Mutating a minibinder against a bacterial ATP-cone domain

The target is a bacterial ATP-cone domain-containing protein, with this sequence: MRKMEKKMVVKRDGTNEEFDRNKVFNSIVGATGTPEEAEKITSGIESWVNNSMEPIKTLDIRSRVAAALKGTNPTAAQLYETYEKPA

The starting binder is a 72-residue minibinder: MDENILIAVFGFVRQLELGGSEEEAYEILKKAAKNVGVSYEEVRKILKDPKKREELEREAKEFARENFLIGD

Modelled complex:
């Protein structure tokens, strides 16, 4: 098993940033997800990003998080999906 | 303001914006505060002051827009 590598994500404006699982976790808690949900979903996202051969877009992360939340916390999913940073 | 406080307060704000009760918002705040290592009681005390609550809620929203992947 290889050592952990730094992975990049692509923001909406096309710029890159290093994947930071804490931002995913914090965004779920900030969208009213429970800490338990946030950790479970974040771990899944982290695995996906780390196993991807191509850069993952933040918009794709957003979609996957929202989908995961819909199954267990529809209120958080709605808030998460409606939150939007101005372009 | 401590960034971990802002993370916890953002959860509080969003629960209210979705029409949640104050009780539900404080439950989210308590868990988030524990997870990020800040005092729930200190944050709760701040939120009881209407002026400080307004300021803290604004700061938490601003922080989230800059630091969460959900908008970017």

The site spans the target's helical stretches around K23 to G30, T58 to R62 and T75 to T82, together with the K11 to R12 region and the loops at T32 to T34 and Y83 to P86. The binder initially meets it with I7, F10 and L18 on helix 1, K31 and N35 on helix 2, R65 on helix 4, and F68 and D72 in its C-terminal loop.

All structures and outcomes here are computational predictions, judged at the binding interface, and none is measured. Each mutant is made from, and compared with, the best design so far, called the baseline. Mutations always refer to the binder.

Suppose I7E is introduced into the starting binder. What happens to binding?

Predicted binding decreases, so the baseline stays as it is. I7, on helix 1, rests against the target's N26, whereas the glutamate mutant cannot be placed reliably on the target. A plausible reason is that a carboxylate is costly to remove from water, and neutral N26 offers no opposite charge in return.

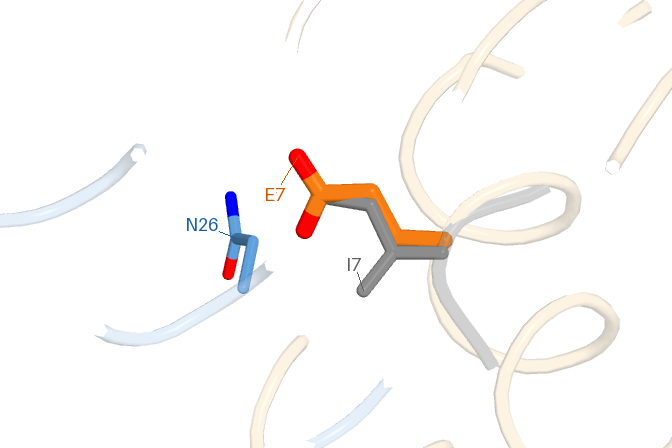
I7E beside target N26, with the mutant laid onto the baseline's pose, the old side chain in gray, the new one in orange and target residues in blue. These views use one predicted model apiece and draw its polar contacts as dashes; only those that persist from model to model count as bonds in the text.

Would the L18I mutant hurt the binder's grip on the target?

No, it is predicted to improve it, and L18I enters the baseline. On helix 1, leucine touches the target's T75, Q78 and L79; isoleucine, equally hydrophobic but branched nearer the backbone, keeps Q78 and L79. Elsewhere, the backbone of binder E66 gains a hydrogen bond to target K23, binder L69 meets target V24, and the backbone of binder R65 loses its bond to target Y83. The benefit may therefore come from a resettling of the whole binder.

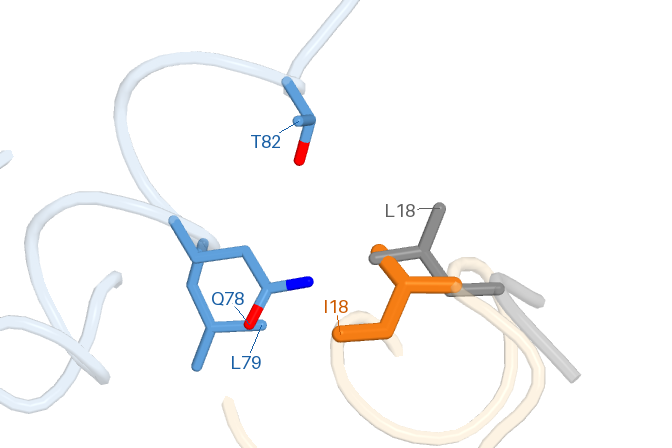
L18I near target Q78, L79 and T82, with the old binder laid onto the new pose.

Does R14K+E66D+D72E weaken the interaction between the binder and the target?

Yes, it greatly weakens the predicted interaction and is set aside. In the baseline, R14 on helix 1 hydrogen-bonds to target L79 and T82 and lies against Y83. Binder E66 on helix 4 bonds through its backbone to target K23, and the terminal D72 forms a salt bridge with target K85. The mutant has no dependable bound arrangement. Every charge is preserved, which suggests that side-chain length and shape matter, although no single mutation can be blamed.

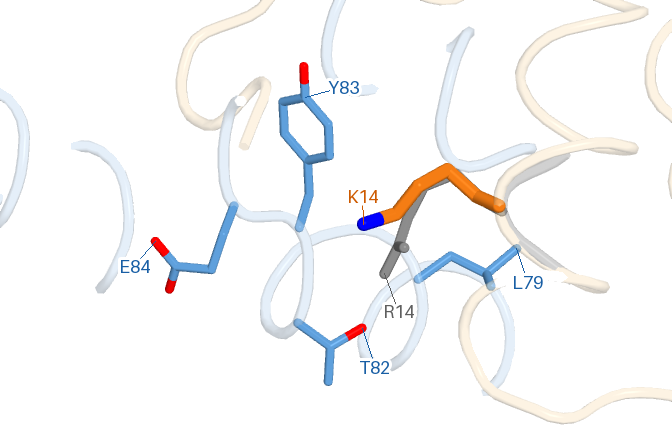
R14K near target L79, T82, Y83 and E84, with the mutant laid onto the baseline's pose.

Does R14H improve binding to the target?

No, it makes predicted binding far worse, and the baseline keeps arginine. R14 reaches the backbone of target L79 and T82 as well as the T82 side chain, while the histidine mutant's position on the target is uncertain. Histidine is shorter and mostly uncharged, so it may be unable to supply those hydrogen bonds as this particular baseline sits.

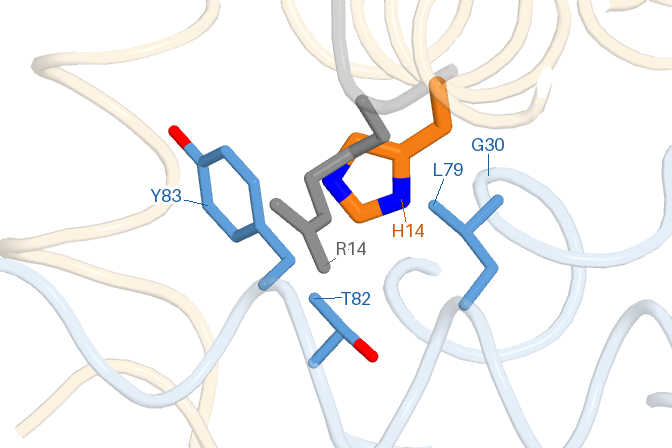
R14H with target G30, L79, T82 and Y83.

What happens to affinity for the target when N35D+F68W+L69V is introduced?

Predicted affinity falls sharply, and none of these mutations is kept. N35, on helix 2, hydrogen-bonds to the backbone of target G33. In the binder's loop, F68 covers target N26, S27 and G30, and L69 nestles among target K23, V24, T58 and I61. No trustworthy complex emerges for the mutant, so the added charge, the larger ring and the shorter aliphatic side chain all remain possible causes.

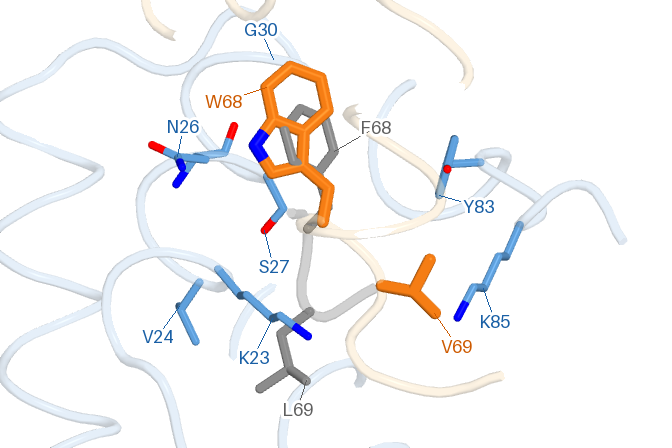
L69V and F68W with target K23, V24, N26, S27, G30, Y83 and K85.

Would you expect I70E to loosen this binder's hold on the target?

Yes, the modelled hold loosens, and isoleucine stays. From the binder's loop, I70 contacts target S27, Y80 and Y83; glutamate leaves them to lie against target K11. Binder I18 also loses target Q78, binder L69 loses target T58, and binder E66 gives up its bond to target K23. A charged group probably suits the tyrosine-lined patch poorly, and its move may disturb the wider fit.

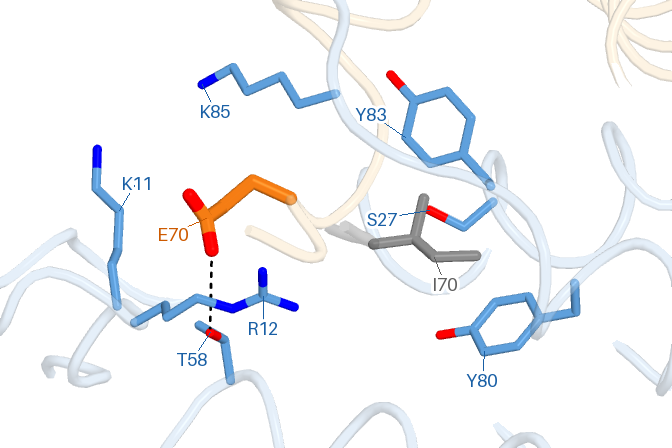
I70E with target K11, S27, T58, Y80 and Y83.

Suppose F68D is introduced. What happens to binding?

Predicted binding decreases steeply, leaving the baseline unchanged. The ring of loop residue F68 lies over the target helix at N26, S27 and G30, where glycine's lack of a side chain leaves room for a broad, flat group. With aspartate, no convincing placement is found. A small, charged side chain presumably cannot cover that surface.

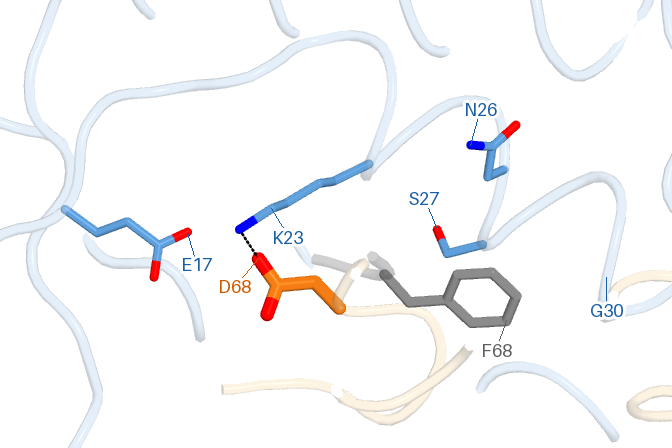
F68D with target E17, K23, N26, S27 and G30.

Would the F68H mutant hurt the binder's grip on the target?

Yes, it is expected to weaken binding severely, so F68 remains. Histidine offers a flat ring to the same target patch, yet this mutant also lacks a reliable bound position. Taken with F68D, the result suggests that the patch favors phenylalanine's size and nonpolar face, and that aromaticity alone is not enough.

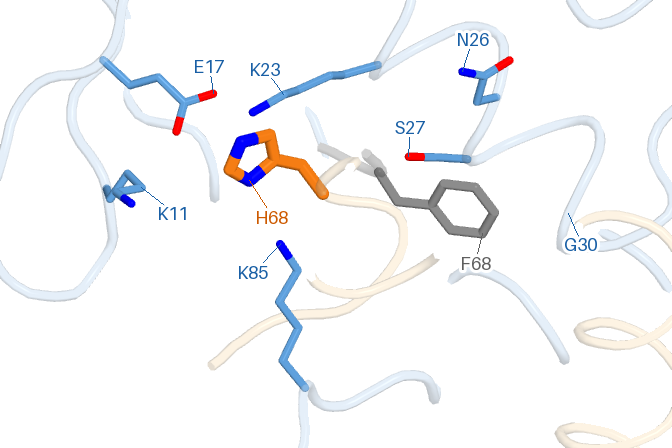
F68H near target K23, N26, S27 and G30, with the mutant laid onto the baseline's pose.

Does I70A weaken the interaction between the binder and the target?

No, the computed interaction is essentially unaffected, and the baseline retains I70. Alanine loses target S27 but still touches Y80 and Y83, and its backbone gains a hydrogen bond to target R62. Binder F68 also picks up target Y83. Since glutamate is penalized here and alanine is not, this loop position seems more sensitive to negative charge than to lost bulk.

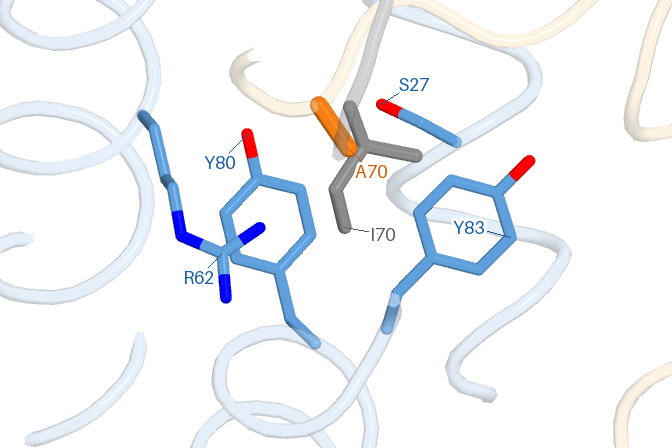
I70A with target S27, R62, Y80 and Y83.

Does R14K+A64E+D72E improve binding to the target?

No, predicted binding is much worse, and the mutant is dropped. A64, on helix 4, only grazes target Y83 and K85, while binder R14 bonds to target L79 and T82 and binder D72 pairs with target K85. The mutant's placement is too uncertain to reveal new contacts. R14K and D72E also occur together in an earlier poor mutant, which casts suspicion on them without separating their effects or clearing A64E.

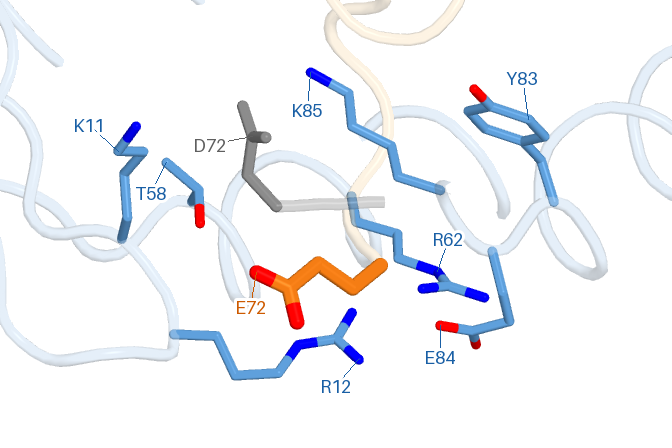
D72E near target K11, R12, T58 and K85, with the mutant laid onto the baseline's pose.

What happens to affinity for the target when R65F is introduced?

Modelled affinity falls a long way, so arginine is retained. R65, on helix 4, hydrogen-bonds to target K85 through its backbone, and the mutant has no well-defined docking position. Phenylalanine could in principle make the same backbone bond, so the contacts do not explain a loss this large.

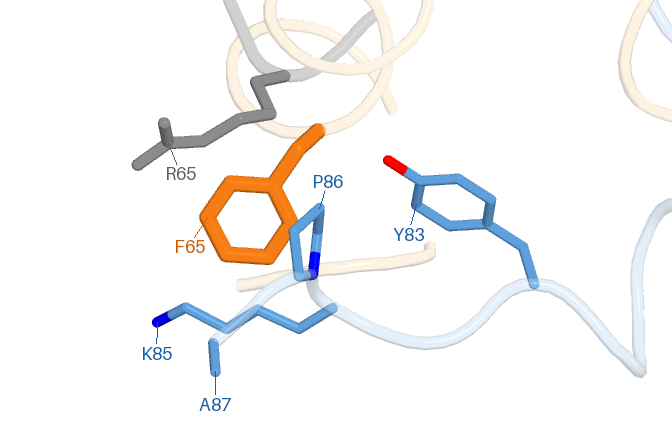
R65F with target Y83, K85, P86 and A87.

Would you expect Q15A to loosen this binder's hold on the target?

No, the predicted hold is about the same, and the baseline keeps Q15. Glutamine and alanine alike merely brush target L79 from helix 1, although the neighboring binder R14 gains packing against target T82. A side chain so lightly engaged probably has little to lose by being trimmed.

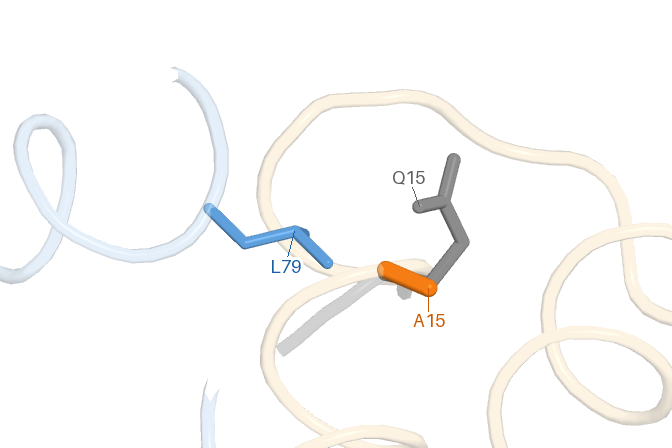
Q15A beside target L79.

Suppose L69Q is introduced. What happens to binding?

Predicted binding increases, and L69Q joins L18I in the baseline. In the loop, glutamine preserves leucine's packing against target K23, V24 and T58 and its backbone bonds to K23 and S27. It loses target I61 but adds a bond from its backbone to target Y80. Binder F68 gains target Y83, binder I18 loses target Q78, and binder D72 no longer sits near the like-charged target E17. Because the new bond uses the main chain, glutamine may help by letting the loop settle differently.

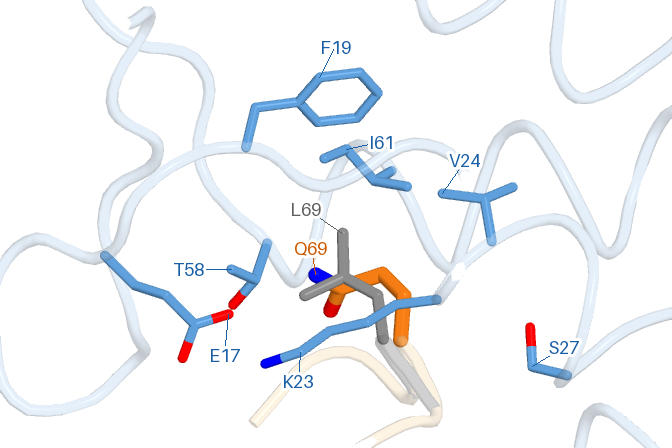
L69Q with target K23, V24, S27, T58 and I61.

Would the N35D mutant hurt the binder's grip on the target?

Yes, it would weaken predicted binding, and N35 stays. From helix 2, asparagine hydrogen-bonds to the backbone of target T32 and G33 and touches P35; aspartate keeps only P35. Binder K31 and V36 also lose target T32 and V29, respectively, though binder R14 gains a bond to target T82. The likely reason is that an amide can donate hydrogen bonds to backbone carbonyls, while a similarly shaped carboxylate cannot.

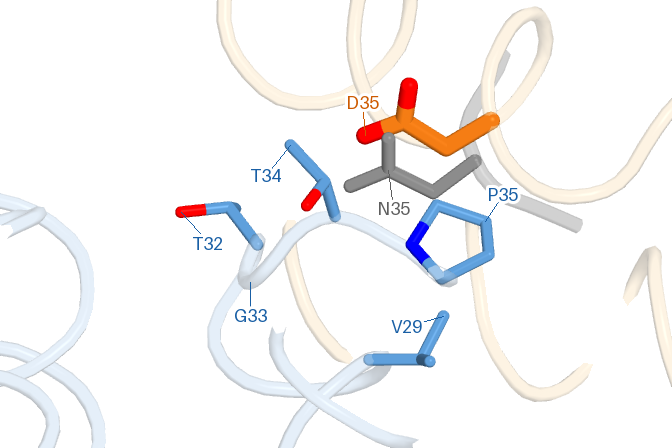
N35D with target V29, T32, G33, T34 and P35.

Does D72Q weaken the interaction between the binder and the target?

Yes, it weakens the modelled interaction and is not adopted. The binder's terminal residue keeps its main-chain hydrogen bond with target R12, but the salt bridge to target K85 disappears. Losing the negative side chain that complements this lysine is the simplest explanation.

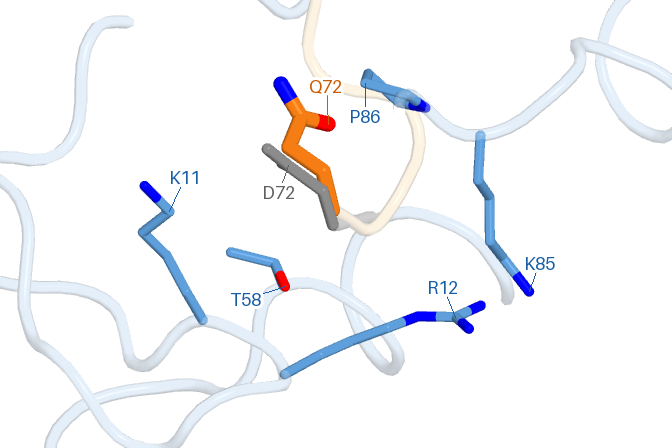
D72Q with target K11, R12, T58, K85 and P86.

Does Q69L+I70V+G71L improve binding to the target?

No, it makes predicted binding worse, and the baseline loop is kept. Binder L69 regains target I61 but lacks glutamine's backbone bonds to target K23, S27 and Y80. Binder V70 touches target R62 and Y80 in place of Y83 and K85, losing the backbone bond to R62. Binder L71 only skims target Y83, and neither it nor binder D72 now bonds to target R12. Replacing flexible glycine may distort the loop, and Q69L reverses an earlier gain, but their shares and that of I70V cannot be separated.

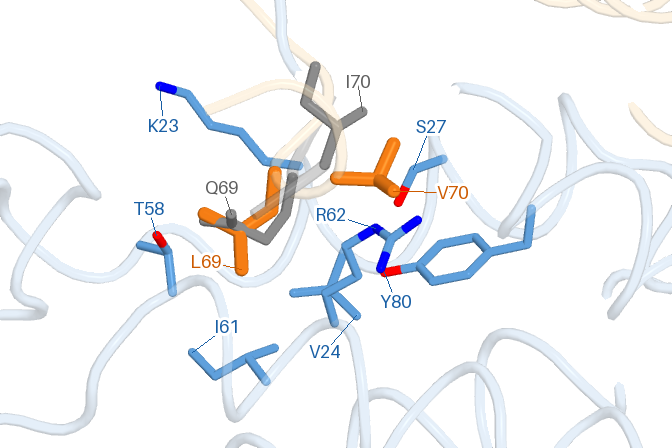
Q69L and I70V with target K23, V24, S27, T58, I61, R62 and Y80.

What happens to affinity for the target when R14H is introduced into the current baseline?

Predicted affinity rises, and R14H is carried forward. Here arginine on helix 1 bonds only to the backbone of target T82 and leans on Y83. Histidine bonds to the target's L79 backbone and T82 side chain, and its ring fits against L79, T82 and Y83. The same mutation is strongly unfavorable in the earlier baseline, which differs only by lacking L69Q. Perhaps Q69 seats the binder so that a compact ring can reach this patch.

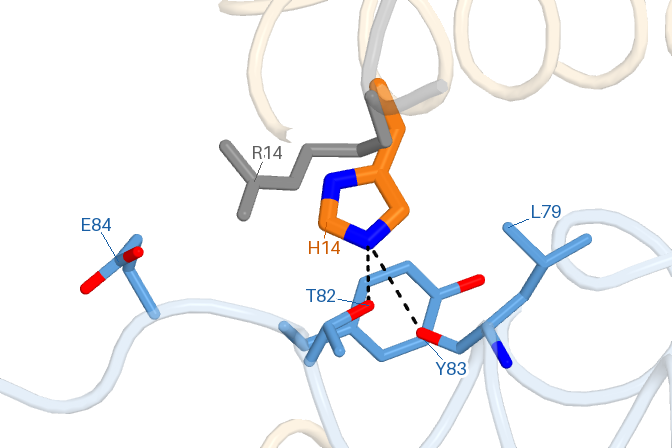
R14H with target L79, T82, Y83 and E84.

Would you expect G11A+E22D+E66Q to loosen this binder's hold on the target?

No, the computed hold tightens, and this mutant becomes the baseline. On helix 1, G11 lightly touches target G30, and alanine extends that faint contact to T32. Position 22 on helix 2 has no lasting target contact before or after. On helix 4, Q66 loses glutamate's backbone bond to target K23 and only grazes it. Binder N35 gains target T34, while binder I7 loses target N26. These small shifts do not clearly explain the gain, and no individual mutation can claim it.

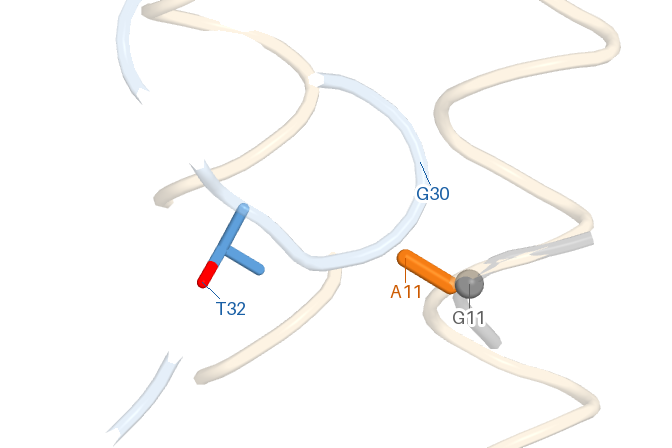
G11A with target G30 and T32.

The best design overall is G11A+R14H+L18I+E22D+E66Q+L69Q, which has a confidently modelled interface and is predicted to bind far better than the starting binder. Its sequence is: MDENILIAVFAFVHQLEIGGSDEEAYEILKKAAKNVGVSYEEVRKILKDPKKREELEREAKEFARQNFQIGD

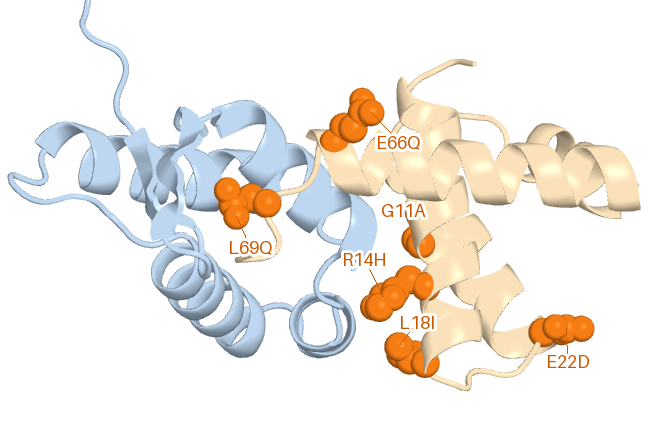
The whole final complex, with the target in pale blue, the binder in pale orange and the side chains that differ from the start as orange spheres.

The predictions favor a binder whose C-terminal loop lies closely along this target, with the backbone of positions 69 to 72 hydrogen-bonding to target K23, S27, Y80, R62 and R12. In that loop they favor phenylalanine at 68 over the target helix near G30, glutamine rather than leucine at 69, and a nonpolar residue, isoleucine or alanine, at 70. Glycine at 71 is the cautious choice, though it is never varied alone. Aspartate is preferred to glutamine at 72, even though its salt bridge to target K85 is absent from the final model.

On the binder's helices, the predictions favor isoleucine over leucine at 18, a hydrogen-bond donor at 35 for the backbone of target T32 and G33, and a residue at 14 that both bonds and packs around target L79, T82 and Y83. Histidine fills that role with Q69 present, while arginine does much better with L69. They disfavor acidic side chains at binder positions 7, 35, 68 and 70, histidine at 68, phenylalanine at 65 and the combinations containing R14K+D72E. Preserving charge does not guarantee that predicted binding survives, and a mutation's effect can reverse when the baseline changes.